Side-chain substitutions in a minibinder against phospholipase A2

The target was a phospholipase A2 from placental mammals.

Target sequence: MKVFRVLVVFASCLMAPTHSSFWQFQRMVKRITGRSAFFSYYGYGCYCGLGGKGTPVDDTDRCCLAHDCCYEKLKRLGCQPVLNSYQFRVANGTVLCECALGPGVCCLCGLRACECDKQSAYCFRESLPTYEKNFKQFFSSRPRCGRRKLQC

Starting binder sequence: GLEEWLEELKKLDKKMYELLKEIPKDDRLYKFLKMFLGFSDMMVRYFVEKYEAAKRRGASEEELREIIEEAMENYEDLEKEYEKIKEEVEKKQQ

Predicted complex (target, then binder):
């Protein structure tokens, strides 16, 4: 049954949630910048977190816009970058992306998700000197972001 | 150790569940708190798996200690953020 085979493949790729890009990105940013991705960057500016629109407020926010664009490219290729699985190592401040489940289609999407995450972790690190905690908001008082999403 | 870390995370999760009851489900903060609890669950799964796999390999006491230290750093981040979120919830209710 075609539907059954498709479901089995997708289930295989998602059977390792502790290796999903969502969790791995959090770990990677912590290892590269010393800051928690979730607590330092989620809700930052106009593009870090739950979707985005308008003009990025600073270099850190531009990192998030680039990450959003990177993930958008992967989605167009048929990947699920937030859920794709990968592993990584850090050596001398450098991220080395690795497959979580061995070679195959799941590995390719995972490595591409890892590459998006890696570039954002480096971007966050390079942008630390201008990081402004006042741009991080959970509840209200976000900087006004325009109505139009910048194109990738 | 690991068991103490798990007990502290359980206490923090309970506090966060209580905050969820005070927030409308369509609020941005509600969605954030649900993600916080999901993040906490993934953290537990990751560090327990890492610690147990290291024990099965016969890892040194130093390696096991390093795993617990990483887990504790992540717990401390969560606890700090809980206090910020609690303060923000109290402000919204005024």
């Amino acid at each position: 049954m075609k539907v059954f085979r498709v479901l089995v493949v997708f289930a295989s790729c998602l059977m390792a949630p502790t290796h999903s890009s969502f969790w791995q990105f959090q770990r990677m940013v912590k290892r590269i910048t010393g800051r928690s991705a979730f607590f330092s960057y989620y809700g930052y500016g106009c593009y870090c977190g739950l979707g985005g629109k308008g003009t990025p407020v600073d270099d850190t926010d531009r990192c998030c816009l680039a990450h959003d664009c990177c993930y958008e490219k992967l989605k167009r290729l048929g990947c699920q970058p937030v859920l794709n699985s990968y592993q990584f190592r850090v050596a001398n401040g450098t991220v080395l992306c690795e497959c979580a489940l061995g070679p195959g289609v799941c590995c390719l999407c995972g490595l591409r998700a890892c590459e998006c995450d890696k570039q954002s972790a480096y971007c966050f690190r390079e942008s630390l000197p201008t990081y402004e905690k006042n741009f991080k908001q959970f509840f209200s008082s976000r900087p006004r972001c325009g109505r139009r999403k910048l194109q990738c | 150790g690991l068991e103490e870390w798990l007990e502290e995370l359980k206490k923090l999760d309970k506090k966060m569940y209580e905050l969820l009851k005070e927030i409308p489900k369509d609020d941005r903060l509600y969605k954030f708190l649900k993600m916080f609890l999901g993040f906490s669950d993934m953290m537990v799964r990751y560090f327990v798996e890492k610690y147990e796999a290291a024990k099965r390999r016969g890892a040194s006491e130093e390696e096991l200690r390093e795993i617990i230290e990483e887990a504790m750093e992540n717990y401390e981040d969560l606890e700090k953020e809980y206090e910020k979120i609690k303060e923000e919830v109290e402000k919204k209710q005024q």

All structures and effects on binding described here were computed, and none was measured in an experiment.

1. The starting design served as the first reference, the best design so far. In binder helix 2, Met35 to Ser was combined with Glu49 to Ser. Met35 had rested against target Phe38 and Tyr42, and Glu49 had hydrogen-bonded to target Thr18. The pair was predicted to improve binding, and this mutant became the reference. The binder shifted on the target, with Ser35 still against target Tyr42 and Ser49 just grazing target Pro17 and Thr18. The smaller side chains may have let the helix settle differently, though this comparison did not separate their effects.

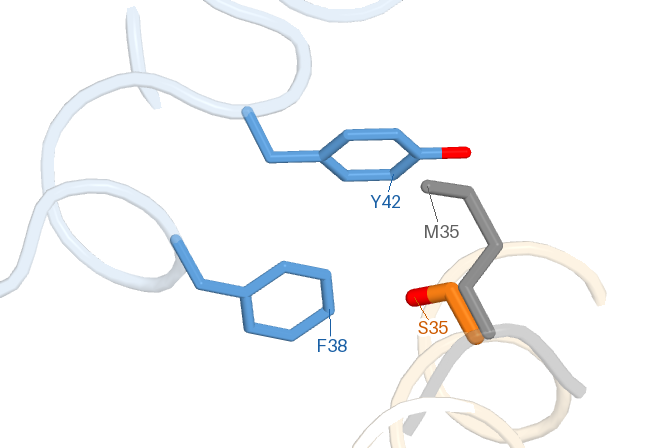
Met35 to Ser near target Phe38 and Tyr42, with the old binder overlaid on the new pose (old side chain gray, new one orange, target residues blue). Each close-up shows one of several predicted models, with close polar atoms joined by dashes; a bond that most other predictions lack is treated as absent in the text.

2. Leu78 to Glu and Glu81 to Lys changed two residues of binder helix 3 that lay against target Phe39. Predicted affinity decreased sharply, and the reference was kept. The mutant could not be placed reliably on the target. A charge in place of leucine beside an aromatic ring was a plausible cause, but the charge reversal at position 81 may also have mattered.

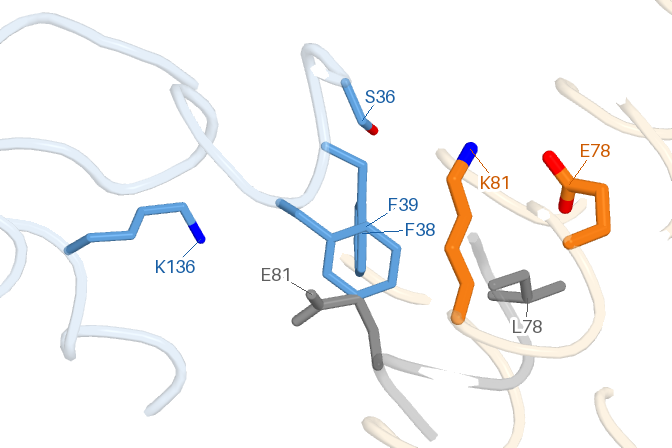
Leu78 to Glu and Glu81 to Lys, with target Ser36, Phe38, Phe39 and Lys136.

3. Phe47 to Val was paired with Ser49 to His in helix 2. Phe47 had contacted target Trp23, while Ser49 had brushed target Pro17 and Thr18. The mutant was predicted to bind far worse and was set aside. Its bound arrangement was uncertain. Valine may have been too short to reach the tryptophan, although the histidine could have shared the blame.

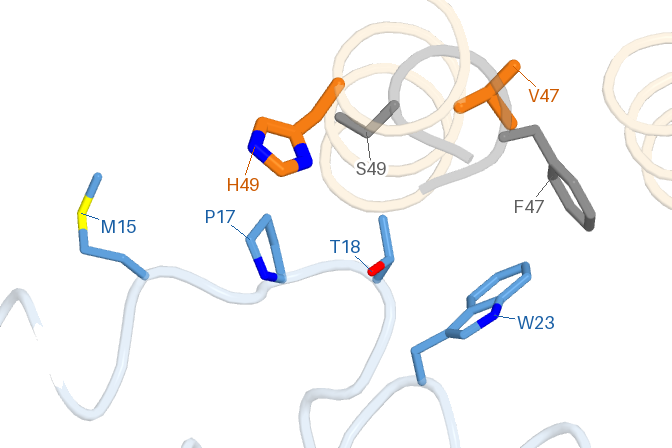
Phe47 to Val and Ser49 to His, with target Met15, Pro17, Thr18 and Trp23.

4. Tyr46 to Trp enlarged a helix 2 residue that touched target Thr18, Trp23 and Arg27 and hydrogen-bonded to that arginine. Predicted binding was reduced, so tyrosine stayed. No dependable model of the complex emerged. Tryptophan is bulkier and lacks the hydroxyl group, and either difference might have spoiled the fit.

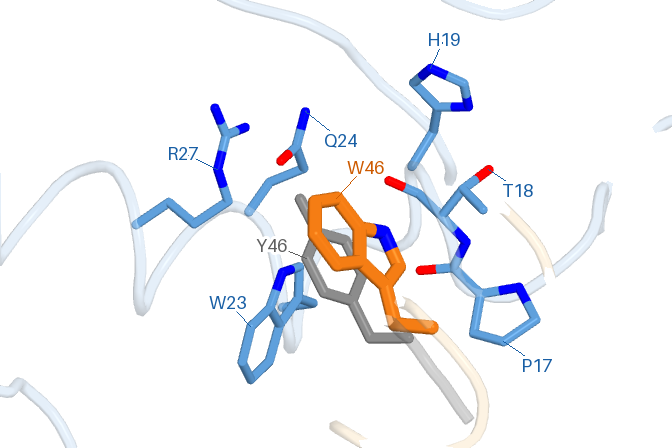
Tyr46 to Trp, with target Pro17, Thr18, His19, Trp23, Gln24 and Arg27.

5. Ser49 to Glu restored the starting residue where serine lightly touched target Pro17 and Thr18. The substitution was predicted to impair binding and was not kept. Glu49 lay against target Thr18, and binder Arg28 and Ser35 gained hydrogen bonds to target Gln137 and Tyr42, respectively, but binder Asn74 lost contact with target Trp23. Serine was thus preferred to glutamate in its own right, perhaps because the longer, charged side chain altered how the binder sat.

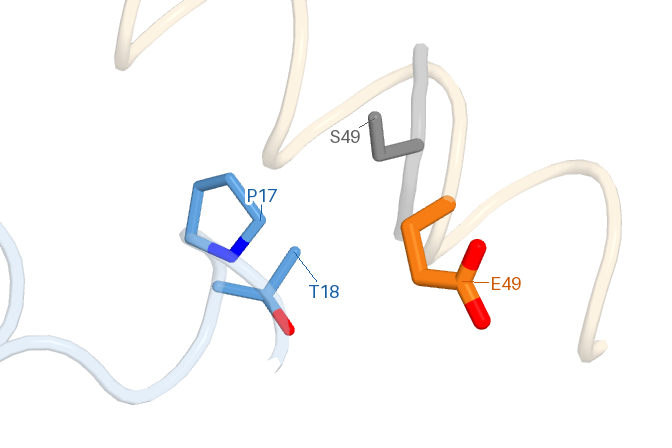
Ser49 to Glu, with target Pro17 and Thr18.

6. Ser49 to Thr added a methyl group at the same position beside target Pro17 and Thr18. Predicted binding was essentially unchanged, and the reference retained serine. Threonine rested against target Thr18, suggesting that either small, neutral side chain suited this spot.

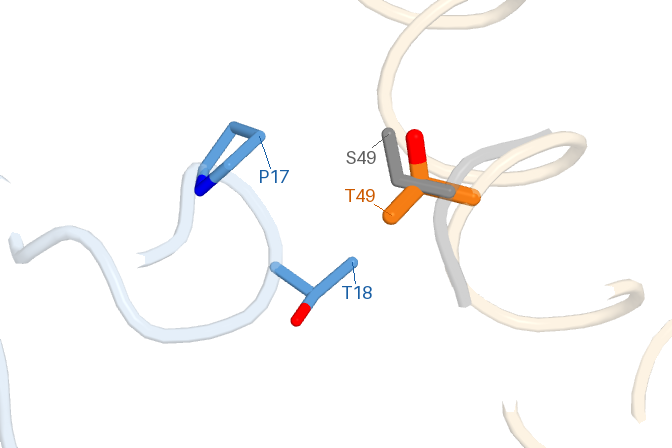
Ser49 to Thr, with target Pro17 and Thr18.

7. Arg28 to Pro and Ser35 to Pro were made together in helix 2. Arg28 had skimmed target Gln137 and Phe139, and Ser35 had met target Tyr42. The pair was predicted to be harmful and was dropped. The mutant's position on the target was unresolved. Proline cannot donate a backbone hydrogen bond, so either substitution may have distorted the helix.

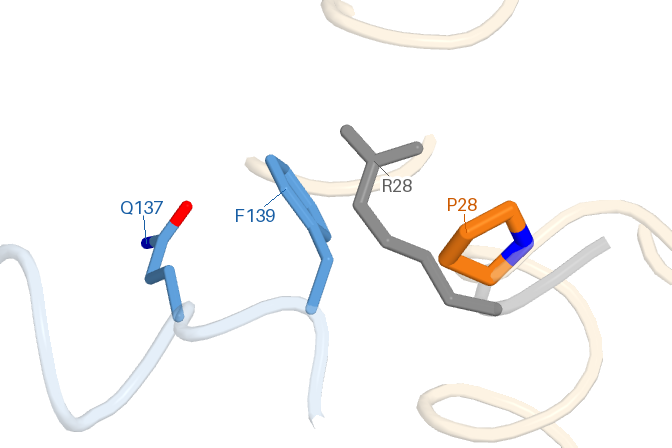
Arg28 to Pro near target Gln137 and Phe139, with the mutant overlaid on the earlier design's pose.

8. Met43 to Val shortened a helix 2 side chain that leaned on target Trp23. Predicted affinity decreased greatly, and methionine was retained. The model gave no trustworthy new contacts. Short, branched valine probably could not follow the tryptophan ring as flexible methionine did, and it is also less suited to a helix.

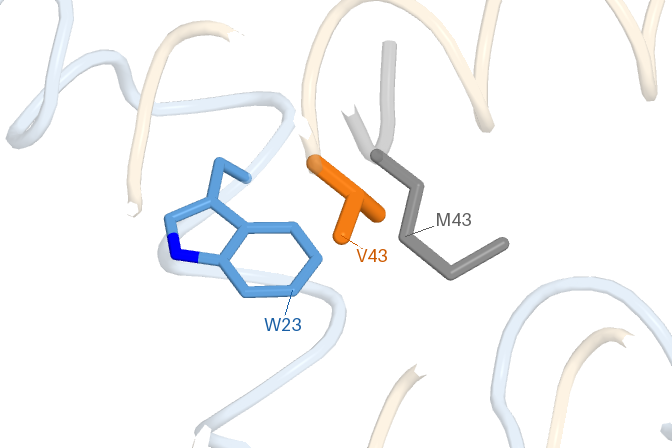
Met43 to Val, with target Trp23.

9. Phe47 to Ser put a small polar group in place of another binder residue touching target Trp23. This mutant was predicted to bind worse, leaving the reference unchanged. Although no reliable bound structure was obtained, the single substitution suggested that the phenyl ring supplied useful nonpolar contact with the tryptophan.

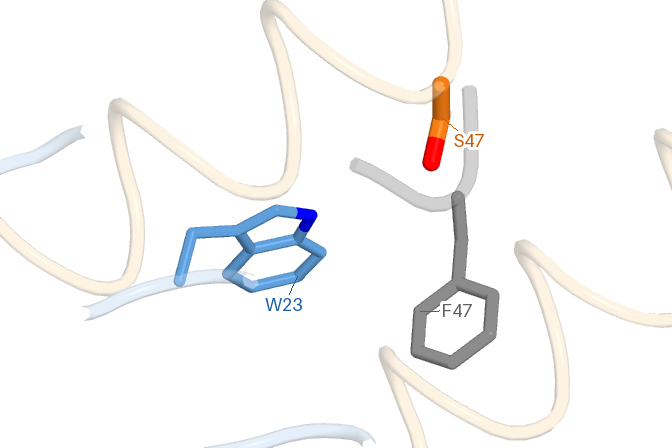
Phe47 to Ser, with target Trp23.

10. Phe32 to Arg was combined with Arg45 to Gln in helix 2. Phe32 had lain against target Tyr42, whereas Arg45 had no consistent partner on the target. Predicted binding was greatly improved, and the mutant became the reference. Arg32 hydrogen-bonded to the backbone of target Phe39 and touched target Gln137, despite the nearby positive charge of target Lys136. Gln45 made no lasting contact, and binder Tyr46 left target Thr18. The contacts pointed toward Arg32, but the two substitutions were not separated here.

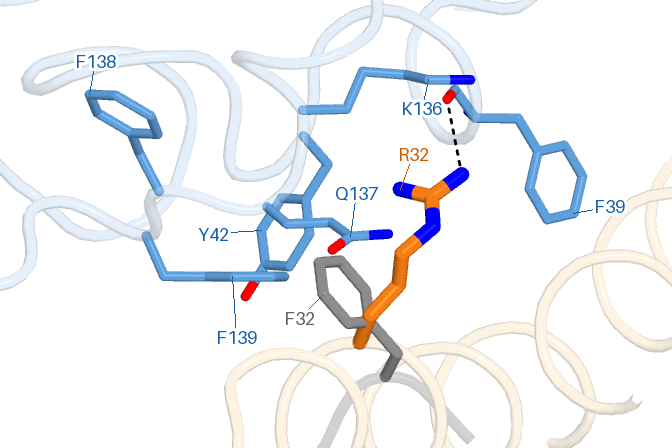
Phe32 to Arg, with target Phe39, Tyr42, Lys136, Gln137, Phe138 and Phe139.

11. Phe47 to Tyr and Leu78 to Phe altered binder residues that contacted target Trp23 and Phe39, respectively. Together they were predicted to impair binding severely, and neither was kept. Phe78 still met target Phe39, but Tyr47 had no stable contact. Binder Phe39 also lost target Phe22, while binder Tyr46 and Glu70 gained contacts with target Thr18 and Arg27, respectively. Poorer packing around target Phe22 and Trp23 was a likely cause, though the bulk of Phe78 could have contributed.

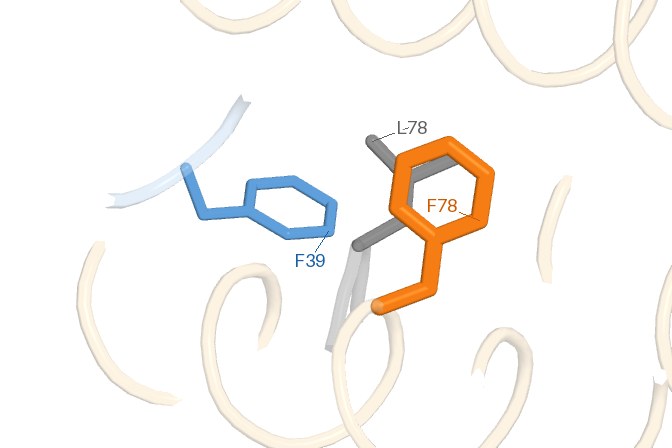
Leu78 to Phe, with target Phe39.

12. Leu29 to Ala trimmed a helix 2 residue that only grazed target Gln137. Predicted affinity decreased, and leucine stayed. Alanine grazed the same residue, so the local contacts did not explain the result. The effect may have been indirect: binder Phe39 lost target Phe22, and binder Tyr46 lost its hydrogen bond to target Arg27 while regaining target Thr18.

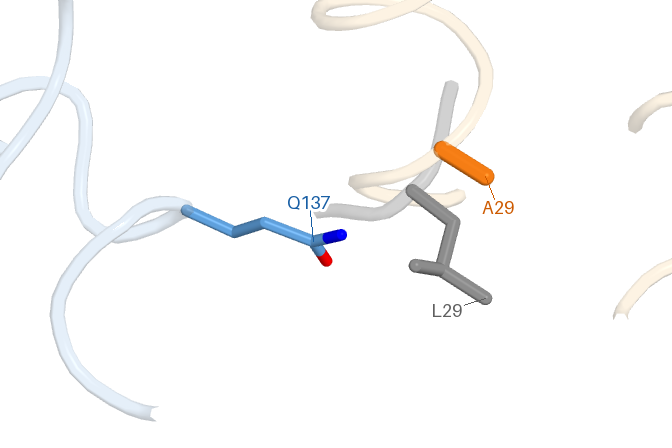
Leu29 to Ala, with target Gln137.

13. Phe36 to Leu replaced a helix 2 ring that sat against target Phe38 and Phe39. The substitution was predicted to be very harmful and was not adopted. Leu36 touched only target Phe38. Binder Tyr46 and Lys50 gained contact with target Thr18, but the hydrogen bond from Tyr46 to target Arg27 disappeared, as did the salt bridge from binder Asp77 to target Lys30. Leucine's branched shape may have shifted the binder away from these polar partners.

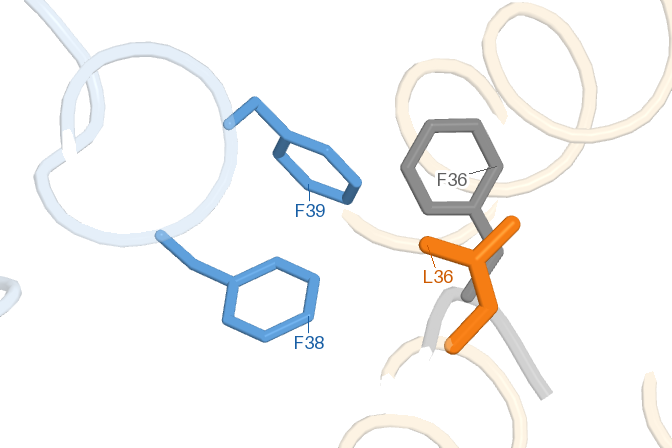
Phe36 to Leu, with target Phe38 and Phe39.

14. Arg32 to Gln removed the charge from the binder residue that bonded to the backbone of target Phe39, touched target Gln137 and lay near target Lys136. Predicted binding was reduced, so arginine remained. Gln32 rested on target Phe138 without the backbone bond, binder Phe39 lost target Phe22, and binder Tyr46 regained target Thr18. Arginine's reach and hydrogen bonding apparently outweighed any repulsion from the lysine.

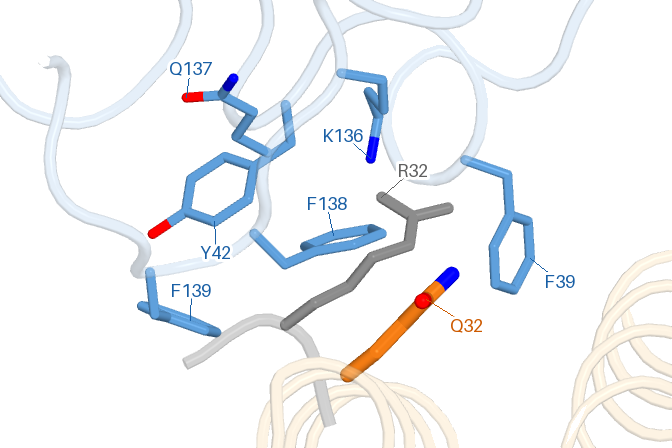
Arg32 to Gln, with target Phe39, Tyr42, Lys136, Gln137, Phe138 and Phe139.

15. Phe36 to Ala left only a methyl group where the binder's ring had met target Phe38 and Phe39. Predicted affinity increased greatly, and this mutant became the reference. Ala36 scarcely reached target Phe39, but binder Lys31 and Ser35 now contacted target Phe138, and binder Arg28 reached target Ser140. Binder Arg32 no longer lay near target Lys136. Since leucine had done the opposite, smaller was not simply better. Alanine may have freed enough room for the target loop to settle against helix 2, whereas leucine gave up the ring without clearing that space.

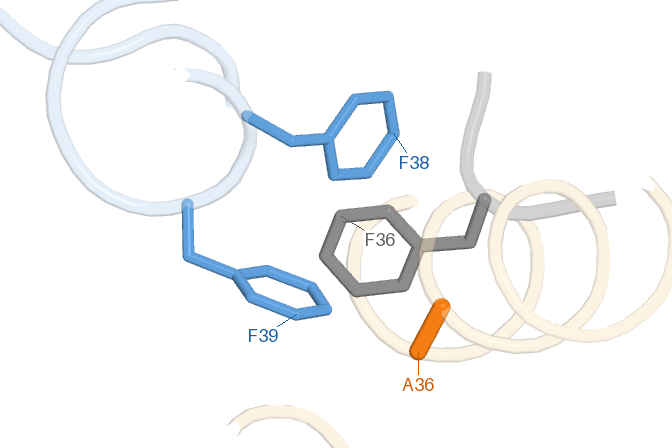
Phe36 to Ala, with target Phe38 and Phe39.

16. Glu70 to His changed a helix 3 residue that lay along target Arg27 and formed a salt bridge with it. The mutant was predicted to bind worse and was set aside. His70 touched target Trp23 and Arg27, while binder Glu66 and Glu73 took over pairing with the arginine and binder Lys50 was no longer near it. Binder Arg28 traded target Ser140 for a hydrogen bond to the backbone of target Lys136, and binder Arg32 lost target Phe139. The replacement interactions apparently did not make up for the original salt bridge and loop contacts.

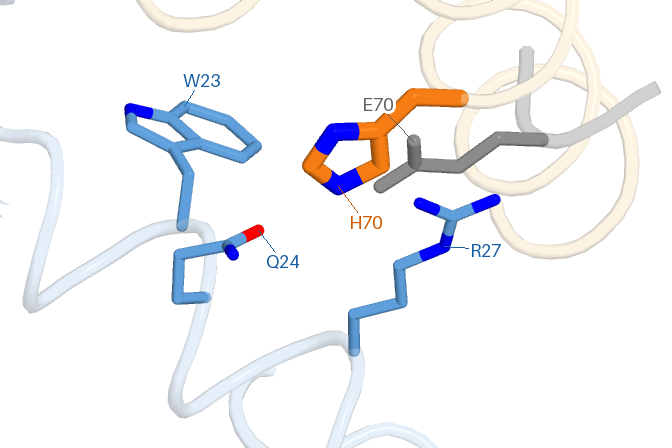
Glu70 to His, with target Trp23, Gln24 and Arg27.

17. Ala36 to Leu was paired with Glu70 to Gly. Ala36 had lightly touched target Phe39, and Glu70 had formed the salt bridge with target Arg27. Predicted binding was greatly reduced, and the reference stood. The complex could not be modelled with confidence. Both substitutions were suspect, since leucine had already fared poorly at position 36, and glycine removed a charge partner and tends to destabilize helices.

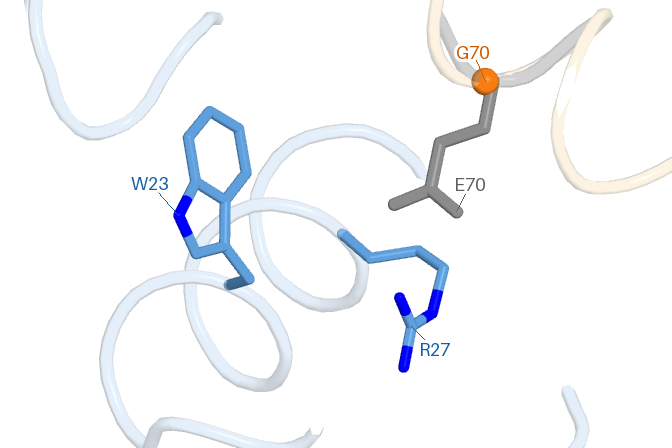
Glu70 to Gly near target Trp23 and Arg27, with the mutant overlaid on the earlier design's pose.

The best design was mutant 15, which carried Phe32 to Arg, Met35 to Ser, Phe36 to Ala, Arg45 to Gln and Glu49 to Ser. It was predicted to bind far better than the starting design, with a confidently modelled interface.

Final binder sequence: GLEEWLEELKKLDKKMYELLKEIPKDDRLYKRLKSALGFSDMMVQYFVSKYEAAKRRGASEEELREIIEEAMENYEDLEKEYEKIKEEVEKKQQ

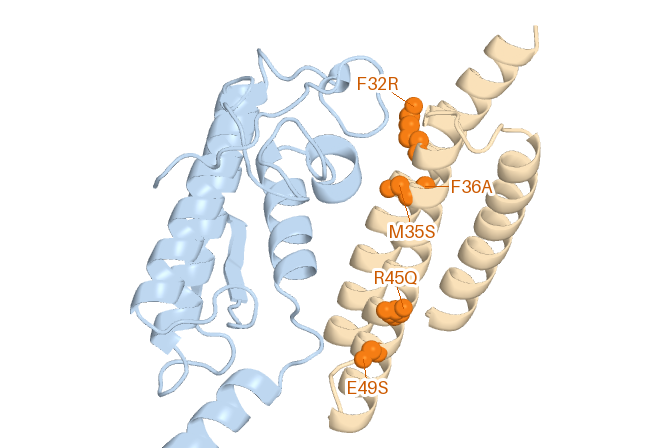
The whole final complex, with the target pale blue, the binder pale orange and the side chains that differ from the start shown as orange spheres.

Against this target, the predictions favored nonpolar side chains fitted around its aromatic residues. Binder Phe39, Met42, Met43, Tyr46 and Phe47 surrounded target Trp23, while binder Phe39, Asp77, Leu78 and Glu81 covered target Phe39. Acidic side chains at binder positions 70 and 77 paired with target Arg27 and Lys30, and binder Asn74 hydrogen-bonded to target Gln26. Binder Arg28, Lys31, Arg32 and Ser35 held the target loop from Phe138 to Ser140. The predictions preferred arginine at binder position 32, alanine at 36, leucine at 29, and serine or threonine at 49. They disfavored leucine at 36, valine at 43, tryptophan at 46, serine at 47, glutamate at 49 and histidine at 70. On the evidence of paired substitutions only, they also argued against prolines in helix 2 and altered charges at binder positions 78 and 81.